# Nanobody mutations at the surface of ubiquitin-conjugating enzyme E2 2

A leucine near the C-terminus of ubiquitin-conjugating enzyme E2 2 sat at the centre of the site bound in the model of a 126-residue nanobody. All structures and binding changes described here were computed for each variant, and none was measured.

Target sequence: MSTAARRRLMRDFKRMQTDPPAGVSASPVPDNVMTWNAVIIGPADTPFEDGTFRLVMHFEEQYPNKPPAVKFISEMFHPNVYATGELCLDILQNRWSPTYDVAAVLTSIQSLLNDPNTGSPANVEASNLYKDNRKEYTKRVRETVEKSWLD

Starting nanobody: QVQLVESGGGLVQAGGSLRLSCAASGRTSSIKVIGWFRQAPGKEREIVGAITWSGRVTYYADSVRGRVTISRDYAQNTVYLQMNSLKPEDTAVYYCAANVPPTYGRPTDPGFYNYWGQGTQVTVSS

Predicted complex (target, then binder):
Amino acid sequence: MSTAARRRLMRDFKRMQTDPPAGVSASPVPDNVMTWNAVIIGPADTPFEDGTFRLVMHFEEQYPNKPPAVKFISEMFHPNVYATGELCLDILQNRWSPTYDVAAVLTSIQSLLNDPNTGSPANVEASNLYKDNRKEYTKRVRETVEKSWLD
Amino acid sequence: QVQLVESGGGLVQAGGSLRLSCAASGRTSSIKVIGWFRQAPGKEREIVGAITWSGRVTYYADSVRGRVTISRDYAQNTVYLQMNSLKPEDTAVYYCAANVPPTYGRPTDPGFYNYWGQGTQVTVSS
Repeated sequence: MSTAARRRLMRDFKRMQTDPPAGVSASPVPDNVMTWNAVIIGPADTPFEDGTFRLVMHFEEQYPNKPPAVKFISEMFHPNVYATGELCLDILQNRWSPTYDVAAVLTSIQSLLNDPNTGSPANVEASNLYKDNRKEYTKRVRETVEKSWLD
Repeated sequence: QVQLVESGGGLVQAGGSLRLSCAASGRTSSIKVIGWFRQAPGKEREIVGAITWSGRVTYYADSVRGRVTISRDYAQNTVYLQMNSLKPEDTAVYYCAANVPPTYGRPTDPGFYNYWGQGTQVTVSS
């Protein structure tokens, strides 16, 4: 028996197959439509350029009324990404809307990569370098980009 | 538009050392990753290790970890595979390979690489 969450996720998957946003991809893991693997390509003209950053997304049966849990598997150096890979993004918390789908979530995360919120950082070191020493911030980010190619 | 040429193969006694070279030419600024692979007779081609073109990040397969080092000579556009404590099981044709975007798959997969050298034979005698 298909649930409402599972039916919505199949629609999200079809959209990702037929009209994916540039630089992102995602699909369910085999045999579990409630867990997805995703990849975000770092945008051109940003410190994250050409990174192949891997994420996992977990959905609950309340989806789309409840946001997915999203976690970077790739090592990240970003003001809004915890050392655990969990990220701090308002649309995944108090600003969630049931109208957002997988494509919208991944697009928002991709945008966050080059537009960090330093007001409430998940990674204080990254936030301080972003504000105070952009050259060193970029160097640290480029190291994670290269790690993403070999992880 | 990238050419790779391996050199440095040969016959060496067990316990010995050998350094392989991979000289890159052409549009080398497009290279992201260089991988070293080997293929023994009757076996599938397998990863030995990889290095990013910047030289900052390396990967080594478990079968060779601790015995090999991959490094880069920026002046010569050359990548080296230093192999120590060689065993007869290391006998194979060794290939270098380059990934030039777009990037698909994982660096342990031969399909990740779009340019390959001709290979150099390494033979380890007991």

Residues are numbered sequentially along each chain. The central leucine, target Leu150, lay against binder Val33 (CDR1), Thr52 and Val57 (CDR2), and Pro107 (CDR3). Nearby, target Glu146 formed hydrogen bonds with binder Thr52 and Ser54 and a salt bridge with Arg56. Binder Lys32 paired with target Asp50 and rested against Trp149. Each variant was compared with its parent sequence, the best design at that point. All mutations were in the binder.

## 1. Ser29 to Asp and Tyr104 to Phe

The predicted interaction with the target was essentially unaffected, and the parent was retained. Neither position 29 in CDR1 nor position 104 in CDR3 made a steady contact before or after, so the added charge and lost hydroxyl had no evident partner.

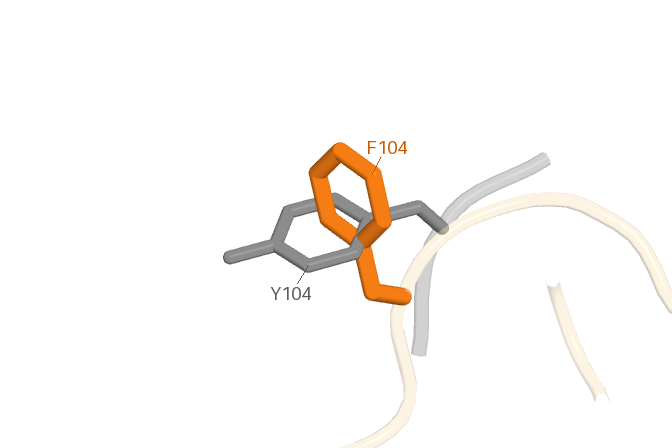
Tyr104 to Phe, with the old side chain gray and the new one orange; target residues, blue in the close-ups, are too distant to appear here. These views use one predicted model apiece and draw its polar contacts as dashes; the description keeps to bonds found in a majority of the models.

## 2. Ile51 to Thr and Gly105 to Val

This variant was predicted to engage the target far less strongly than the parent did. No reliable pose emerged. Ile51 in CDR2 had only grazed target Leu150, and Gly105 in CDR3 had lacked a steady contact, so direct interactions did not explain the loss.

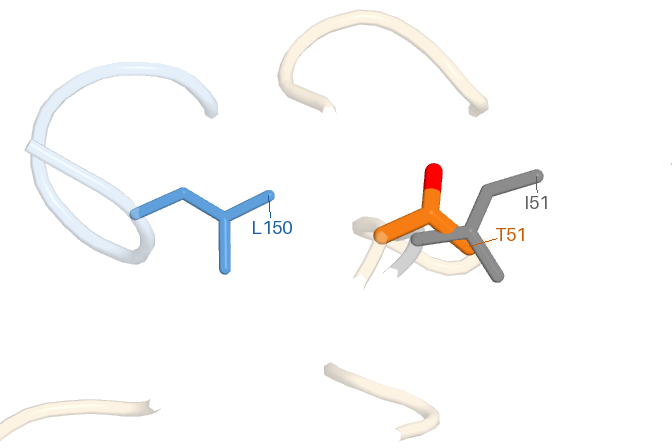
Ile51 to Thr beside target Leu150, overlaid on the parent's pose.

## 3. Ser29 to Asp and Arg56 to Lys

Modelled binding was far worse than the parent's, and the binder could not be placed with confidence. Arg56 in CDR2 had formed a salt bridge with target Glu146, while Ser29 had no steady contact. Asp29 had been tolerated in variant 1, which cast suspicion on Lys56, although lysine preserves the positive charge and the cause remained unclear.

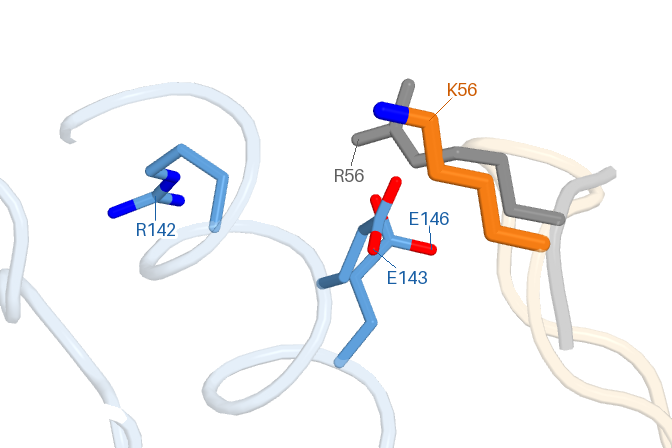
Arg56 to Lys near target Arg142, Glu143 and Glu146, overlaid on the parent's pose.

## 4. Ala50 to Pro and Ser54 to Thr

The predicted interaction suffered greatly, leaving no dependable pose. In CDR2, Ala50 had brushed target Leu150 and Ser54 had hydrogen-bonded to Glu146. Proline may have distorted the backbone, or threonine's extra methyl may have misaligned the hydroxyl.

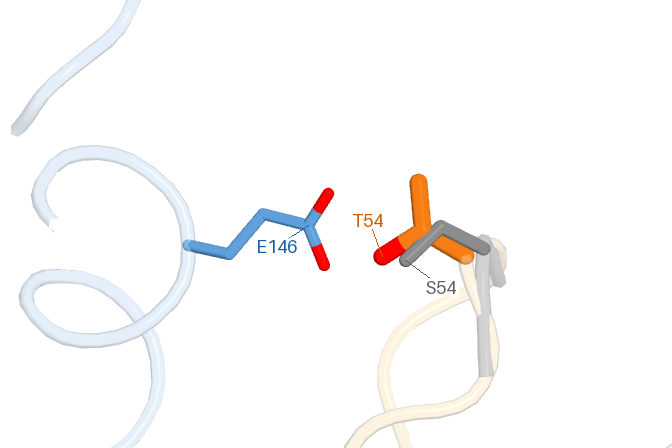
Ser54 to Thr beside target Glu146, overlaid on the parent's pose.

## 5. Pro101 to Lys and Tyr104 to Phe

This variant was predicted to engage the target far more strongly and became the parent sequence. Where Tyr104 had made no steady contact, Phe104 lay across target Gly23, Val24, Ser25, Val39 and Ile41, a largely nonpolar strand surface suited to a flat ring. Binder Pro102 also gained contacts with target Ile41 and Asp50.

Position 101 made no steady contact as either residue. Because Phe104 had not reached this surface in variant 1, removing the proline may have let CDR3 rearrange to deliver the ring. Neither mutation was tested alone.

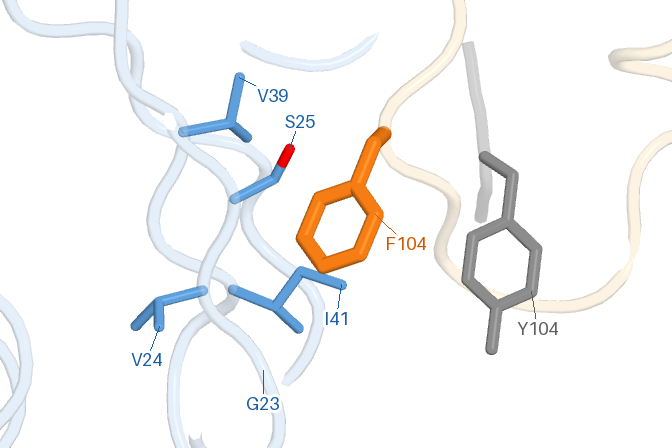
Tyr104 to Phe against target Gly23, Val24, Ser25, Val39 and Ile41, with the old binder overlaid on the new pose.

## 6. Thr52 to Asp and Phe104 to Met

Computed binding was far worse than that of the new parent, with no credible pose. Binder Thr52 had hydrogen-bonded to target Glu146 and touched Leu150, whereas aspartate would bring a negative charge beside that acid. Flexible methionine may also have covered the strand surface less well than Phe104.

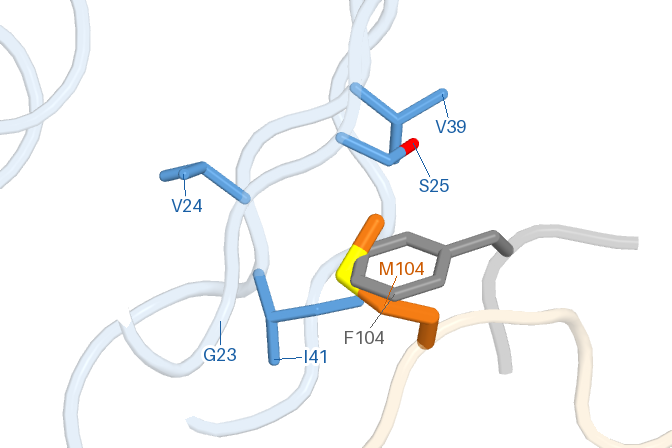
Phe104 to Met with target Gly23, Val24, Ser25, Val39 and Ile41.

## 7. Asp109 to Ser and Phe112 to Tyr

The modelled interaction suffered heavily, and the pose changed. Position 109 made no steady contact in either form, while position 112 exchanged a faint contact with target Trp149 for one with target Thr52. These contacts explained little, although both residues might help shape CDR3.

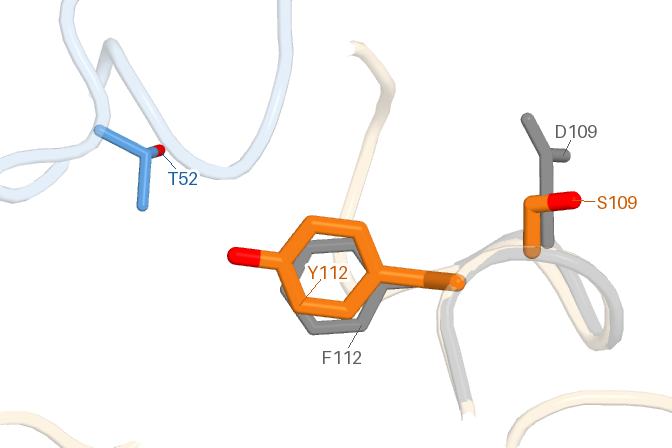
Phe112 to Tyr and Asp109 to Ser with target Thr52, the old binder overlaid on the new pose.

## 8. Thr52 to Asp and Phe112 to Ile

The variant was expected to engage the target far less strongly than the parent did, and its placement was uncertain. Phe112 had only skimmed target Trp149. Asp52 had now appeared in two poor variants, consistent with repulsion from target Glu146, though never in isolation.

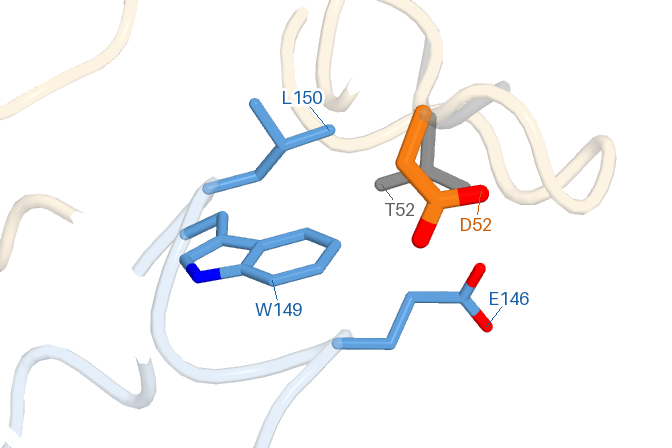
Thr52 to Asp near target Glu146, Trp149 and Leu150, overlaid on the parent's pose.

## 9. Phe104 to Met and Gly105 to Met

Predicted binding was far worse, and the binder adopted a different pose. Met104 kept target Ser25 and Val39 but left Gly23, Val24 and Ile41 for Ala26, Asn37 and Ala38. The backbone hydrogen bond that the parent's Gly105 made to target Arg54 disappeared. The shift suggested that methionine anchored the loop less well than the ring had.

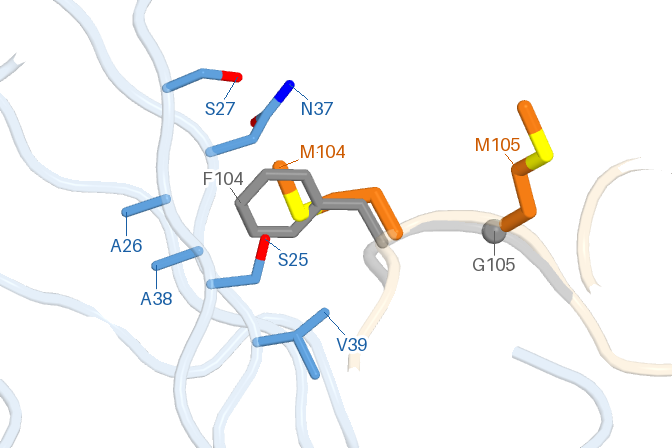
Phe104 to Met and Gly105 to Met with target Ser25, Ala26, Ser27, Asn37, Ala38 and Val39, the old binder overlaid on the new pose.

## 10. Val33 to Leu and Phe104 to Tyr

The computed interaction suffered greatly. Tyr104 preserved the ring's contacts and added hydrogen bonds to the backbone of target Gly23 and Val24, and binder Tyr59 gained contact with Leu150. However, Leu33 touched only target Trp149, where Val33 had also reached Leu150. The poorer fit at position 33 or the cost of burying a hydroxyl may have outweighed the new bonds.

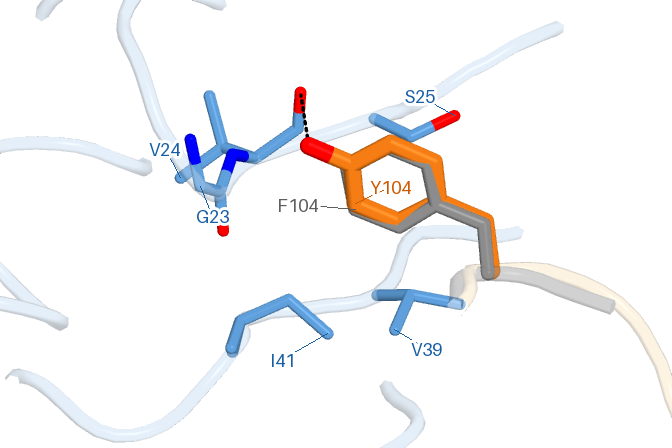
Phe104 to Tyr against target Gly23, Val24, Ser25, Val39 and Ile41.

## 11. Thr58 to Asp and Phe104 to Gln

This variant was modelled as engaging the target far less strongly and yielded no trustworthy pose. Thr58 in CDR2 had been marginal to target Leu150. A polar amide was probably a poor substitute for Phe104 over target Val39 and Ile41, although the new charge at position 58 may have contributed.

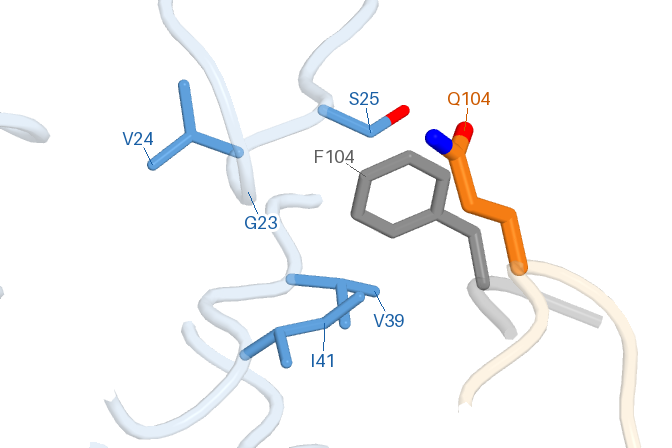
Phe104 to Gln near target Gly23, Val24, Ser25, Val39 and Ile41, overlaid on the parent's pose.

## 12. Tyr59 to Thr and Phe104 to Leu

Expected binding was far worse than the parent's. Thr59 in CDR2 met target Leu150 more fully than Tyr59 had, but Leu104 retained only target Ser25 and Val39. Hydrophobicity alone seemed insufficient without the breadth of a ring.

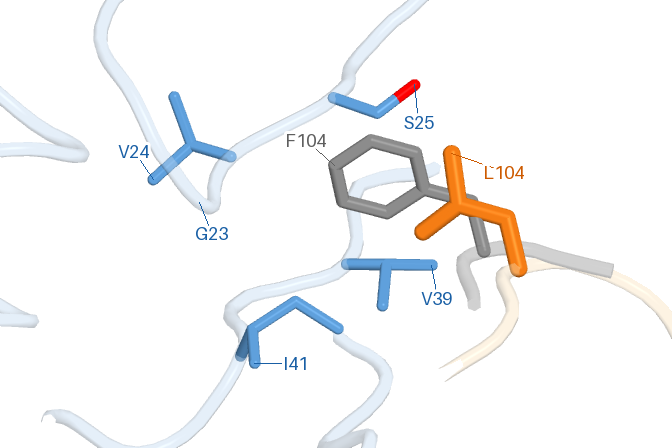
Phe104 to Leu with target Gly23, Val24, Ser25, Val39 and Ile41.

## 13. Arg56 to Glu and Gly105 to Arg

The predicted interaction benefited, and this variant became the parent sequence. Arg56 had by now only a faint contact with target Glu146, as did Glu56, which may explain why charge reversal was tolerated. Arg105 made no steady contact and lost the backbone hydrogen bond to target Arg54, while binder Tyr59 settled against Leu150. Neither new side chain's contacts accounted for the gain.

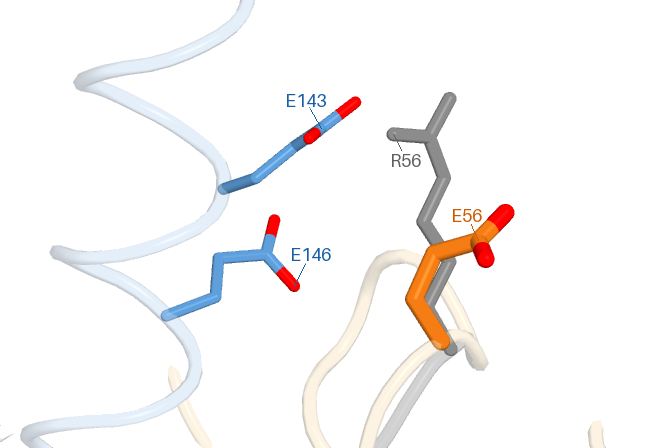
Arg56 to Glu near target Glu143 and Glu146.

## 14. Val33 to Asn and Thr103 to Pro

The variant was predicted to engage the target far less strongly than the updated parent did. Asn33 kept target Trp149 but lost Leu150, as Leu33 had, and binder Tyr59 also left Leu150. Thr103 had grazed target Ile41 and Thr52, and Pro103 grazed only the latter.

Binder Lys101 replaced Lys32 in the salt bridge to target Asp50, and Pro102 and Phe112 gained contact with Trp149. These gains apparently did not offset the reduced coverage of Leu150.

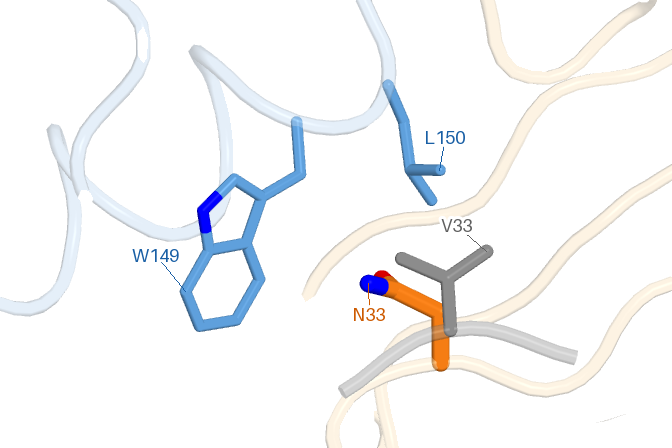
Val33 to Asn beside target Trp149 and Leu150.

## 15. Thr58 to Ser and Pro102 to Leu

Modelled binding was worse than the parent's. Position 58 remained peripheral to target Leu150. Leu102 kept target Asp50 but exchanged Ile41 for target Thr52 and Trp149. Binder Lys32 lost its packing against target Asp50, as did binder Arg106 against target Arg54, suggesting that compact, rigid proline had seated the loop better.

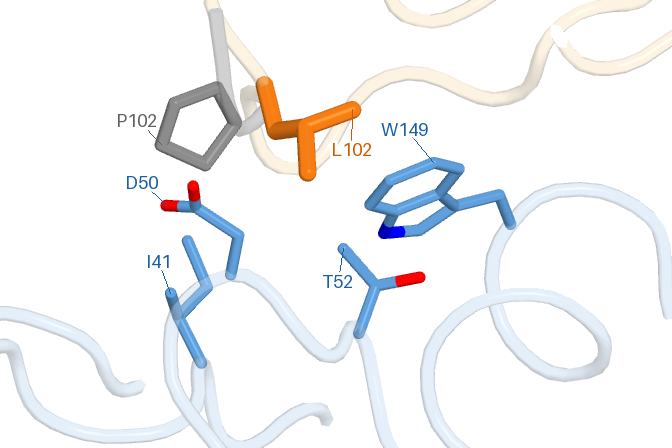
Pro102 to Leu among target Ile41, Asp50, Thr52 and Trp149.

## The final design and what the target favors

Variant 13 was the best overall, carrying Arg56 to Glu, Pro101 to Lys, Tyr104 to Phe and Gly105 to Arg. It had a confidently modelled interface and was predicted to bind far better than the starting nanobody.

Final sequence: QVQLVESGGGLVQAGGSLRLSCAASGRTSSIKVIGWFRQAPGKEREIVGAITWSGEVTYYADSVRGRVTISRDYAQNTVYLQMNSLKPEDTAVYYCAANVKPTFRRPTDPGFYNYWGQGTQVTVSS

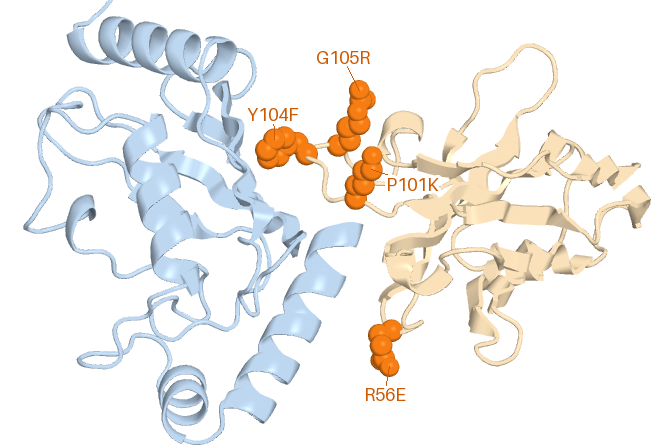
The final complex, with the target pale blue, the binder pale orange and side chains that differ from the start as orange spheres.

The predictions favored covering two nonpolar surfaces. Target Leu150 was surrounded by binder Val33, Ala50, Thr52, Val57, Tyr59 and Pro107, with the small, branched Val33 also reaching Trp149. The strand surface around target Val39 and Ile41 favored a flat, nonpolar ring at binder position 104, accompanied by Pro102 and delivered by a loop containing Lys101.

Polar contacts bordered these surfaces. Small hydroxyl side chains at binder positions 52 and 54 served target Glu146, Lys32 paired with target Asp50, and Arg106 hydrogen-bonded to the backbone of target Asp151 despite the like charge of nearby Arg54.

The predictions disfavored an acid at position 52, leucine or asparagine at 33, leucine at 102, and methionine, leucine, glutamine or tyrosine at 104. They also argued for caution with loop residues that scarcely meet the target, such as Asp109 and Phe112. Because every variant carried two mutations, these preferences remained inferences, best supported at position 104.